Target, a barstar (barnase inhibitor) domain-containing protein from Micrococcales: MTTDWIAMPGSPTLEEKSEPYLVRASESGHLRQFLSSAGASVVDVDLGDSTSLVDVVGVLREGLEFPSWCGSGWDAVHDAFPELRAAWPLPLAIVVAGLPKLMAAKPHLALNTVLGLSRLCEEFSIAGDQVLVFYVGDRWDD

Starting binder, a 66-residue minibinder: SILYFVDFYSEYLDDNRVLIYFDFRDEETDTIVRLILEVYANPDADPYDFDDWTLIKQRWEDIDLQ

Predicted complex (target, then binder):
């Protein structure tokens, strides 16, 4: 059964956005089973080698297949993000690796990225479309 | 399990050191886990590229809400 909307398990209310979603590396297989059974498109991006805003935007641009007009700043990501509707079947799940490494190296950039993506996904949700971002990381494991 | 964001807040330790707290609900255990970041905000750095913070310490705490 396909669905237009994925209900996040264990959420206290289905109407609240609870991003960012953090997933321990040991749970990555369970996450992928959940997403597959829910019928989501899944895209992987890795931020762990990014050292600048330009690097982060580049990783997103290539991984999400943004149009060639997408520039190198965060405003360019904001302008290109709506094109995901044309590029990917929705719901779309973006599985992000490497956030712990980016946080250790450039904590302000890491937080800006997480909050920026959260805002963009919220804009999709307001329009009734679903894009989810999950941050998978080894440093979430104890 | 998935950690669901609940809230964040910050607390200055001094002029240039900040604790940033992120509270998450662990969906499997229905408990709160807290990520704590201690950062140094370098007053001489240009914040334009988000290169003005240094991570001093990161740790996790379990918060038992009775």
């Amino acid at each position: 059964m396909t669905t237009d909307w994925i209900a996040m398990p264990g959420s206290p209310t289905l109407e609240e956005k609870s991003e960012p979603y953090l997933v321990r590396a040991s749970e990555s297989g369970h996450l992928r089973q959940f997403l597959s059974s829910a019928g989501a498109s899944v895209v992987d991006v890795d931020l762990g080698d990014s050292t600048s805003l330009v690097d982060v935007v580049g990783v997103l641009r290539e991984g999400l297949e943004f149009p060639s007009w997408c520039g190198s700043g965060w405003d360019a990501v904001h302008d290109a993000f709506p094109e995901l509707r044309a590029a990917w079947p929705l719901p779309l799940a973006i599985v992000v690796a490497g956030l712990p490494k980016l946080m250790a190296a450039k904590p302000h950039l890491a937080l800006n990225t997480v909050l920026g993506l959260s805002r963009l996904c919220e804009e999709f949700s307001i329009a009734g479309d679903q894009v989810l971002v999950f941050y998978v990381g080894d440093r979430w494991d104890d | 399990s998935i950690l669901y964001f609940v809230d964040f807040y910050s607390e200055y330790l001094d002029d240039n050191r900040v604790l940033i707290y992120f509270d998450f609900r662990d969906e499997e255990t229905d408990t709160i886990v807290r990520l704590i970041l201690e950062v140094y905000a370098n007053p001489d750095a240009d914040p334009y590229d988000f290169d003005d913070w240094t991570l001093i310490k990161q740790r996790w705490e379990d918060i038992d809400l009775q």

The site includes a target strand around Tyr21 and Leu22, the loops preceding it, a helical surface from Met103 to Ser118, and the tail around Trp140. All structures and effects on binding here come from computation, not experiment.

Each design is made from, and compared with, the template: the best design so far. Edited residues belong to the binder, and the residues they touch belong to the target.

Problem: Phe22→Met and Leu55→Asn change strand residues that rest against target Leu111 and Ala104, respectively. How does the design fare?

Solution: Predicted affinity decreases sharply, and no reliable binding pose emerges. Polar asparagine may suit the nonpolar surface at Ala104 poorly, though the two effects cannot be separated here. The template stays.

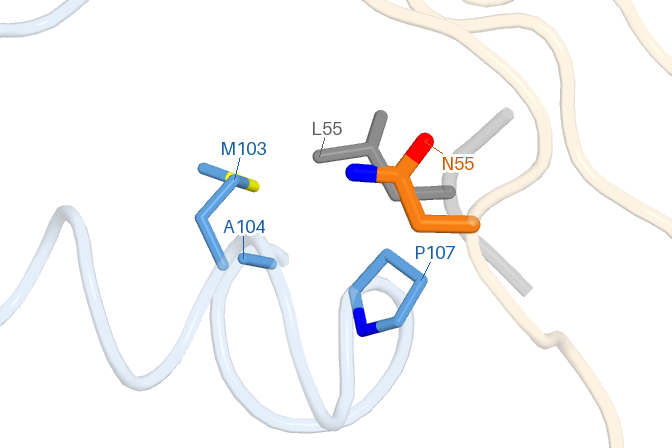
Leu55→Asn near target Met103, Ala104 and Pro107, with the old side chain gray, the new one orange and target residues blue. Only one of the repeated predictions is pictured each time, with dashes for its possible hydrogen bonds; the discussion ignores those that don't recur across predictions.

Problem: Three strand edits are Tyr4→Arg, Phe5→Gln and Thr54→Val. Tyr4 touches Met8, Pro9, Ser11, Ser18 and Tyr21; Phe5 touches Ser18, Glu19 and Pro20; Thr54 grazes Pro107. What happens?

Solution: The edits are predicted to be harmless but bring no gain, and are dropped. Arg4 forms a salt bridge with Glu19, while Gln5 hydrogen-bonds to Ser118 and the Pro20 backbone. These bonds may simply offset the lost aromatic packing.

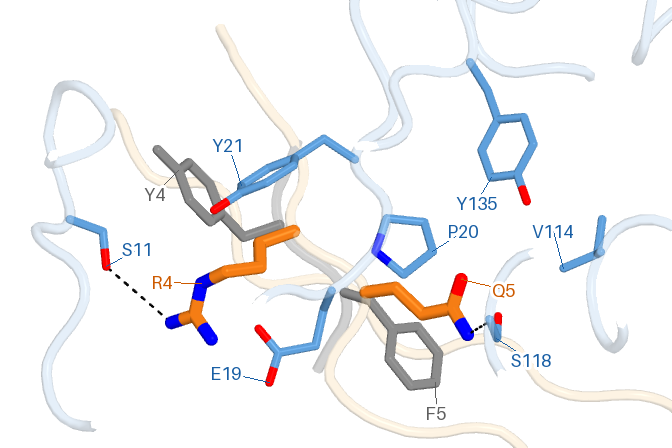
Tyr4→Arg and Phe5→Gln near target Glu19, Pro20, Tyr21 and Ser118.

Problem: Phe5→Tyr comes with Phe50→Leu. Phe5 lies against Glu19 and Pro20, and loop residue Phe50 against Leu53, His108, Leu109 and Asn112. Does predicted affinity change?

Solution: It decreases, so neither edit is kept. Tyr5 adds a backbone hydrogen bond to Pro20, but Leu50 no longer reaches Leu53. The smaller side chain probably fills this patch less well than a ring.

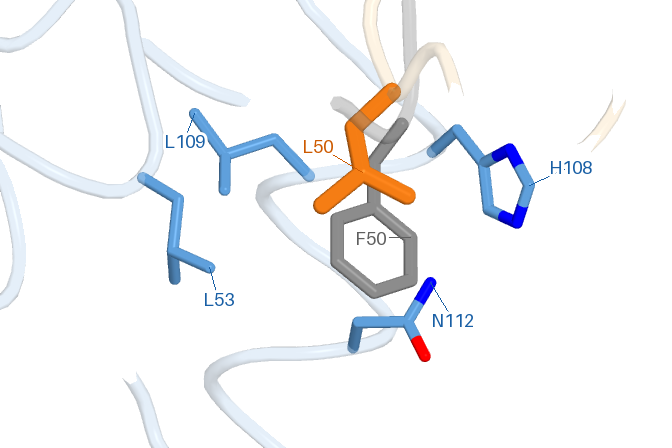
Phe50→Leu among target Leu53, His108, Leu109 and Asn112.

Problem: Glu27→Asn alters a loop residue skimming Pro9 and Gly10, and Val39→Leu a strand residue against Pro107. What follows?

Solution: The pair is predicted to diminish binding and is discarded. Both positions keep their contacts, yet binder Phe50 loses packing with Leu109 and Asn112, and binder Ser1 loses its bond to the target's Glu27. Bulkier Leu39 might nudge the binder out of place.

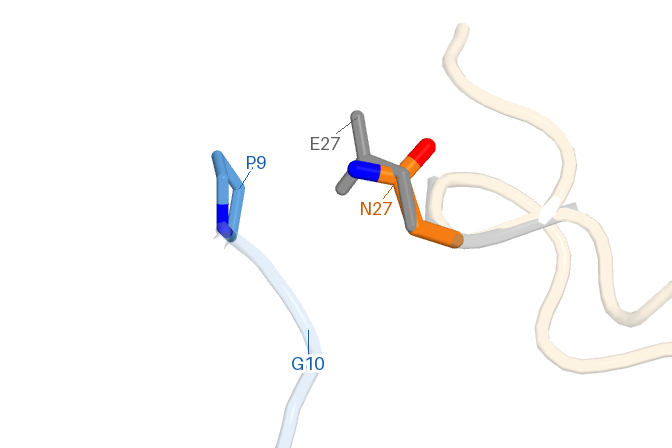
Binder Glu27→Asn beside target Pro9 and Gly10.

Problem: Consider Tyr4→Ile, Leu35→Glu and Asp52→Tyr. Tyr4 spans Tyr21 and the preceding loop, Leu35 has no stable contact, and Asp52 hydrogen-bonds to His108. What is the result?

Solution: The design scores far below the template and is set aside. With no trustworthy pose, the cause is uncertain; isoleucine lacks tyrosine's reach and polar tip, while Glu35 puts charge in a formerly nonpolar position.

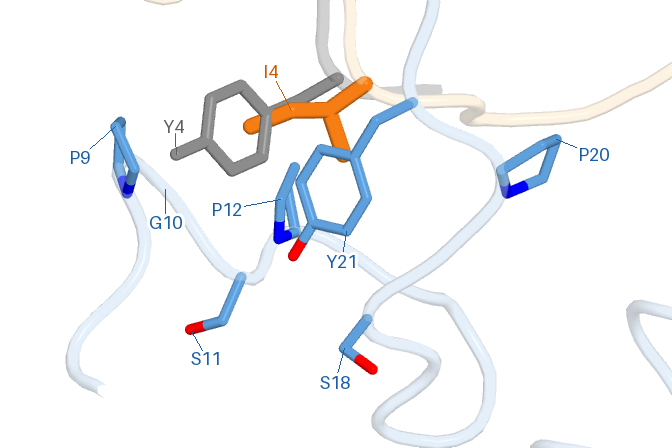
Tyr4→Ile near target Pro9, Ser11, Ser18 and Tyr21.

Problem: Tyr4→Arg returns, with Ser10→Glu and Phe50→Tyr. Tyr4 lies along Tyr21 and the preceding loop, Ser10 has no regular partner, and Phe50 covers the Leu53 and His108 patch. How do they do?

Solution: They are predicted to boost binding, and all three enter the template. Arg4 pairs with Glu19 while still lying against Tyr21. Tyr50 preserves the ring's packing and hydrogen-bonds to Asn112, and Glu10 makes no lasting contact. Arg4 and Tyr50 plausibly help by combining packing with a polar bond, though neither is tested alone.

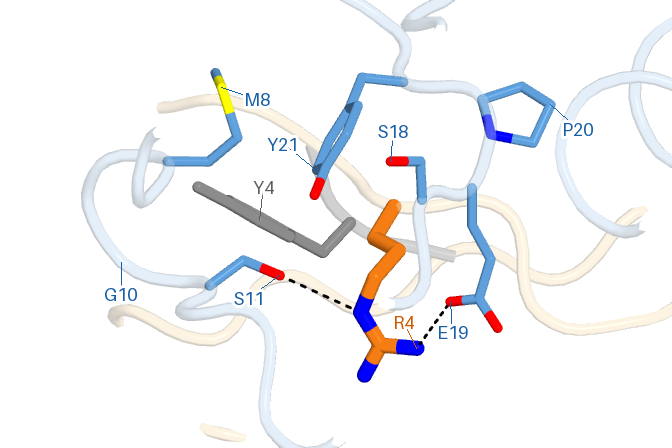
Tyr4→Arg near target Ser18, Glu19, Pro20 and Tyr21.

Problem: Phe8→Val shrinks a strand residue touching Leu111 and Leu115, while Val33→Arg changes one with no firm contact. What is the effect?

Solution: Predicted affinity increases, and both edits are carried forward. Val8 still meets both leucines, Arg33 brushes Trp140 and Asp141, and binder Leu37 packs against Met103. Compact valine, which favors strands, may let the sheet settle against the helix.

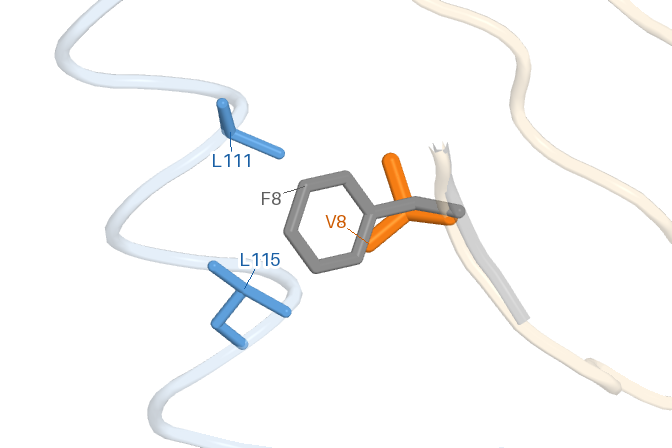
Phe8→Val against target Leu111 and Leu115.

Problem: Arg4→Tyr, Val8→Leu and Tyr50→Phe come together. Arg4 touches Glu19 and Tyr21, Val8 touches Leu111 and Leu115, and Tyr50 bonds to Asn112. Where does this design rank?

Solution: It scores below the template, which stands. Tyr4 trades Glu19 for Gly10 and Pro12, Leu8 keeps both leucines, and Phe50 packs without the Asn112 bond. Losing the two polar partners is a likely cost.

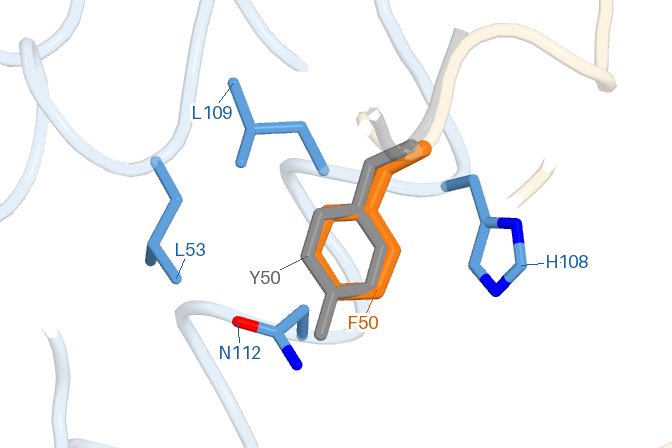
Tyr50→Phe among target Leu53, His108, Leu109 and Asn112.

Problem: Take Phe5→Gln, Arg33→Lys and Asp52→Asn. Phe5 now rests on Pro20, Val114 and Ser118; Arg33 grazes the tail; Asp52 bonds to His108. What changes?

Solution: The set is expected to enhance affinity and becomes the template. Gln5 retains the backbone bond to Pro20 and adds a hydrogen bond to Ser118, Asn52 holds His108, and Lys33 has no stable partner. The Ser118 bond may contribute, although Gln5 brought no net gain with different companions earlier.

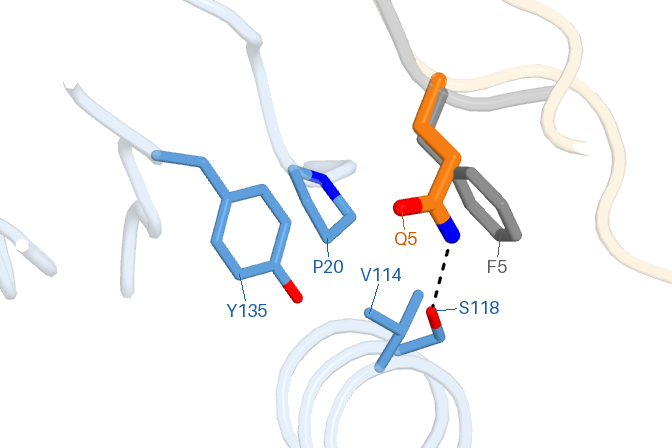
Phe5→Gln near target Pro20, Val114 and Ser118.

Problem: Ile20→Gly, Phe24→Leu and Tyr50→Phe alter residues against Leu111, Leu22 and the Asn112 patch, respectively. How does the binder respond?

Solution: The edits are predicted to be very harmful and are rejected. The binder shifts, losing the Glu19 salt bridge and Pro20 backbone bond. Gly20 scarcely reaches Leu111, Phe50 loses Leu53 and Leu109, and Leu24 adds Trp140. Glycine probably both removes packing and loosens the strand.

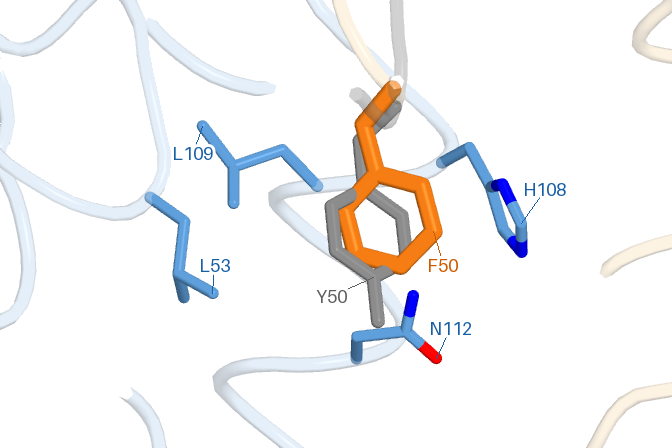
Tyr50→Phe near target Leu53, His108, Leu109 and Asn112.

Problem: Asp15→Pro and Gln66→Asn lie in loops and Lys33→Arg in a strand; none of the old residues contacts the target consistently. Do they matter?

Solution: Predicted affinity is essentially unchanged, as is the template. Arg33 hydrogen-bonds to the Trp140 backbone, but binder Trp60 loses its bond to Arg139, perhaps an even trade.

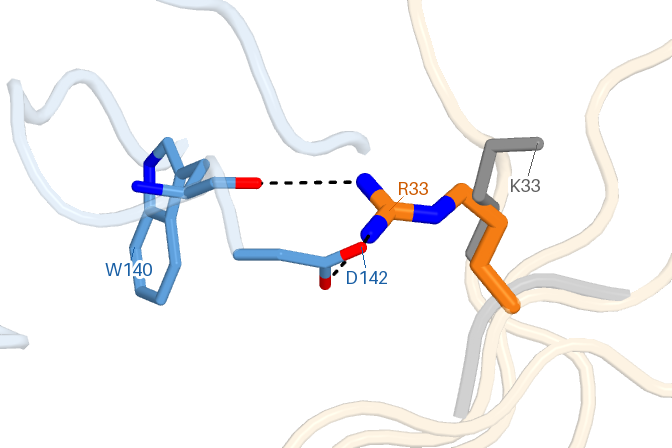
Lys33→Arg near target Trp140 and Asp142.

Problem: Three strand edits are Leu3→Val, Leu35→Gln and Leu55→Thr. Leu3 packs against Leu22 and pairs with its backbone, Leu35 now touches Met103, and Leu55 touches Ala104. What is the outcome?

Solution: They are expected to reduce affinity greatly, and none is retained. The pose moves: binder Arg4 takes over the Leu22 pairing and loses Glu19, while Val3 meets Tyr21, Val23 and Phe134. Gln35 bonds to Trp140, and Thr55 only grazes Pro107. The leucines likely hold the sheet in position through nonpolar packing.

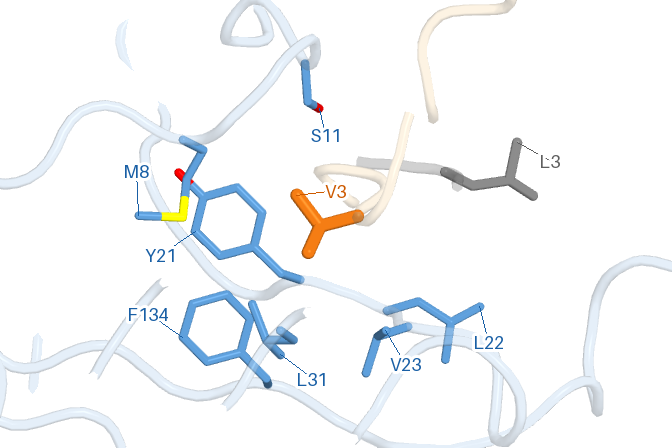
Leu3→Val near target Tyr21, Leu22, Val23 and Phe134, with the earlier binder overlaid.

Problem: Phe22→Met joins Arg25→Tyr and Glu27→Pro. Phe22 now lies against Met103 and Val114, Arg25 has no steady partner, and Glu27 touches Gly10. What do they do?

Solution: The design scores level with the template and is not adopted. Met22 keeps both contacts, and Tyr25 and Pro27 touch Gly10. Methionine seems an adequate nonpolar substitute, which casts suspicion on Asn55 in the first design, although the template has since changed.

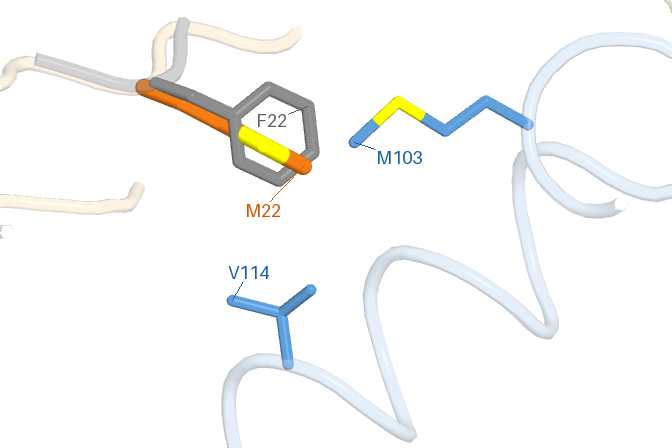
Phe22→Met against target Met103 and Val114.

Problem: Tyr21→Ile, Arg25→Tyr and Gln66→Asn replace binder residues without stable target contacts. Is there an effect?

Solution: They are predicted to be harmless, with no gain to carry forward. Only Tyr25 reaches the target, skimming Gly10, so these positions probably contribute little to the interface.

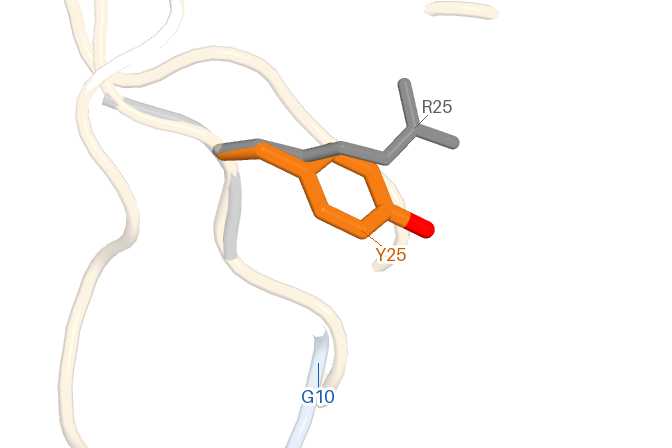
Arg25→Tyr beside target Gly10.

Problem: Arg4→Asn changes the partner of Glu19 and Tyr21, and Pro47→Thr a loop residue grazing His108. How does the pair compare?

Solution: Predicted affinity decreases, and the template holds. Asn4 still touches Tyr21 but offers Glu19 only a neutral hydrogen bond, while Thr47 makes no lasting contact. This suggests that arginine's charge and length matter.

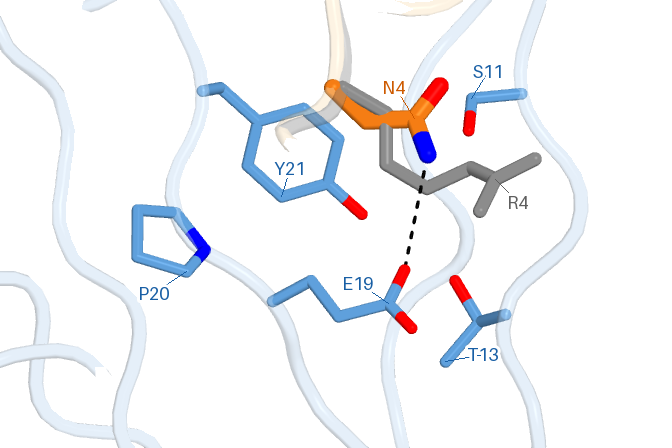
Arg4→Asn near target Glu19, Pro20 and Tyr21.

Problem: Phe22→Met, Phe24→Ile and Tyr50→Asp replace three rings. Phe22 meets Met103 and Val114, Phe24 meets Leu22, and Tyr50 covers Leu53, His108, Leu109 and Asn112. What results?

Solution: The edits are predicted to diminish binding severely and are dropped. Asp50 retains only Leu53, Met22 swaps Val114 for Leu111, and Ile24 still touches Leu22. The binder shifts and loses the Glu19 salt bridge. Since Met22 was tolerated before, the likelier causes are a short, charged residue on a largely nonpolar patch and the missing ring at position 24.

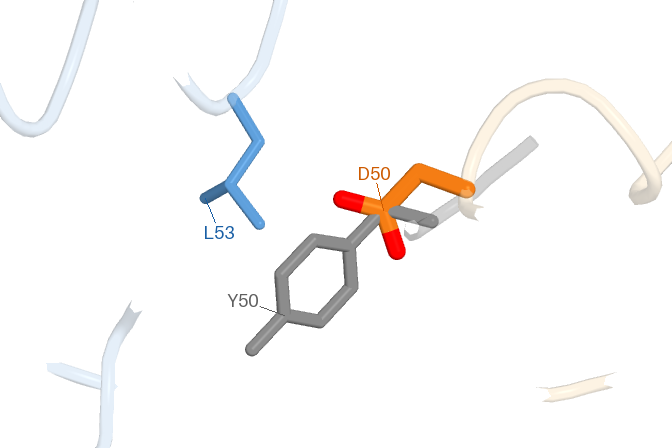
Tyr50→Asp near target Leu53, with the earlier binder overlaid.

Problem: Leu3→Ala, Ile20→Pro and Phe24→Tyr all fall in strands. Leu3 and Phe24 rest against Leu22, and Ile20 against Leu111. How does this design score?

Solution: It falls far below the template, which remains. In a shifted pose, Ala3 meets Tyr21 and Phe134, Tyr24 loses contact, and binder Arg4 leaves Glu19 to sit near the like-charged target Arg24. Pro20 of the binder still touches Leu111, but proline lacks the backbone NH used in strand pairing. Weaker packing around Leu22 may also let the strand slip.

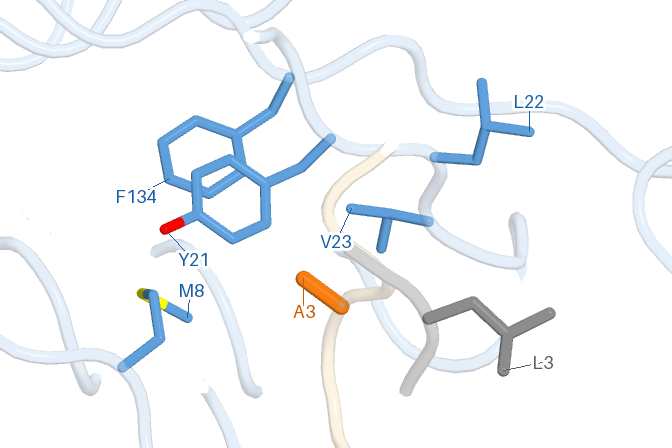
Leu3→Ala near target Tyr21, Leu22 and Phe134, with the earlier binder overlaid.

Problem: Arg25→Tyr and Glu27→Pro appear on their own. Arg25 has no regular contact, and Glu27 touches Gly10. What happens to predicted binding?

Solution: It stays about the same, and so does the template. Both new residues offer only peripheral contact with Gly10. Adding Phe22→Met to this pair gave a similar result, supporting methionine as a neutral substitute.

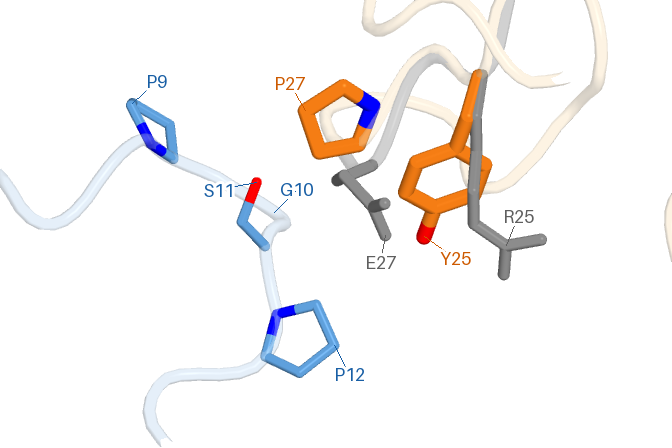
Glu27→Pro and Arg25→Tyr beside target Pro9, Gly10, Ser11 and Pro12.

The best design carries Tyr4→Arg, Phe5→Gln, Phe8→Val, Ser10→Glu, Val33→Lys, Phe50→Tyr and Asp52→Asn. It scores far above the start, with a confidently predicted interface.

Final binder: SILRQVDVYEEYLDDNRVLIYFDFRDEETDTIKRLILEVYANPDADPYDYDNWTLIKQRWEDIDLQ

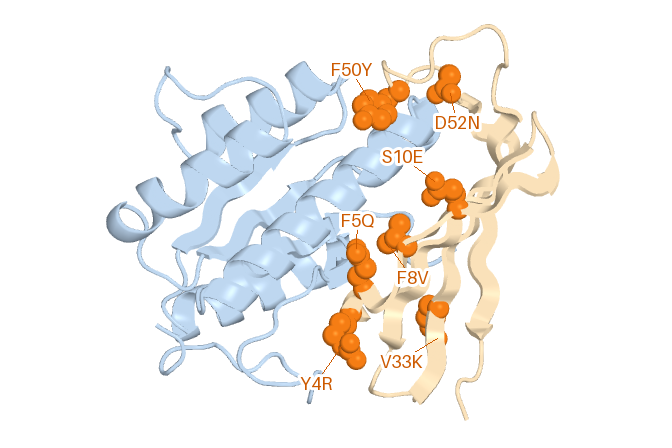
The whole final complex, with the target pale blue, the binder pale orange and side chains that differ from the start as orange spheres.

Because edits came in groups, individual preferences are inferences. Along the target's strand, the predictions favor binder Leu3 pairing with Leu22, Phe24 packing beside it, and a long, positive Arg4 reaching Glu19. Gln5 fits between target Pro20 and Ser118.

Against the helical surface, they favor nonpolar binder residues: compact Val8 at Val114 and Leu115, Ile20 at Leu111, phenylalanine or methionine at position 22, Leu35 and Leu37 at Met103, Val39 at Pro107, and Leu55 at Ala104. Position 50 does best with tyrosine, which covers target Leu53, His108 and Leu109 while bonding to Asn112. Binder Asn52 bonds to His108, and the unedited Asp51, Trp53 and Trp60 engage target Lys106, the helix and the tail, respectively.

The predictions argue against shrinking binder residues 3 or 50, putting glycine or proline at 20, replacing Phe24, or making 35 and 55 polar. The edits tried at binder positions 15, 21, 25 and 66 appear to offer little either way.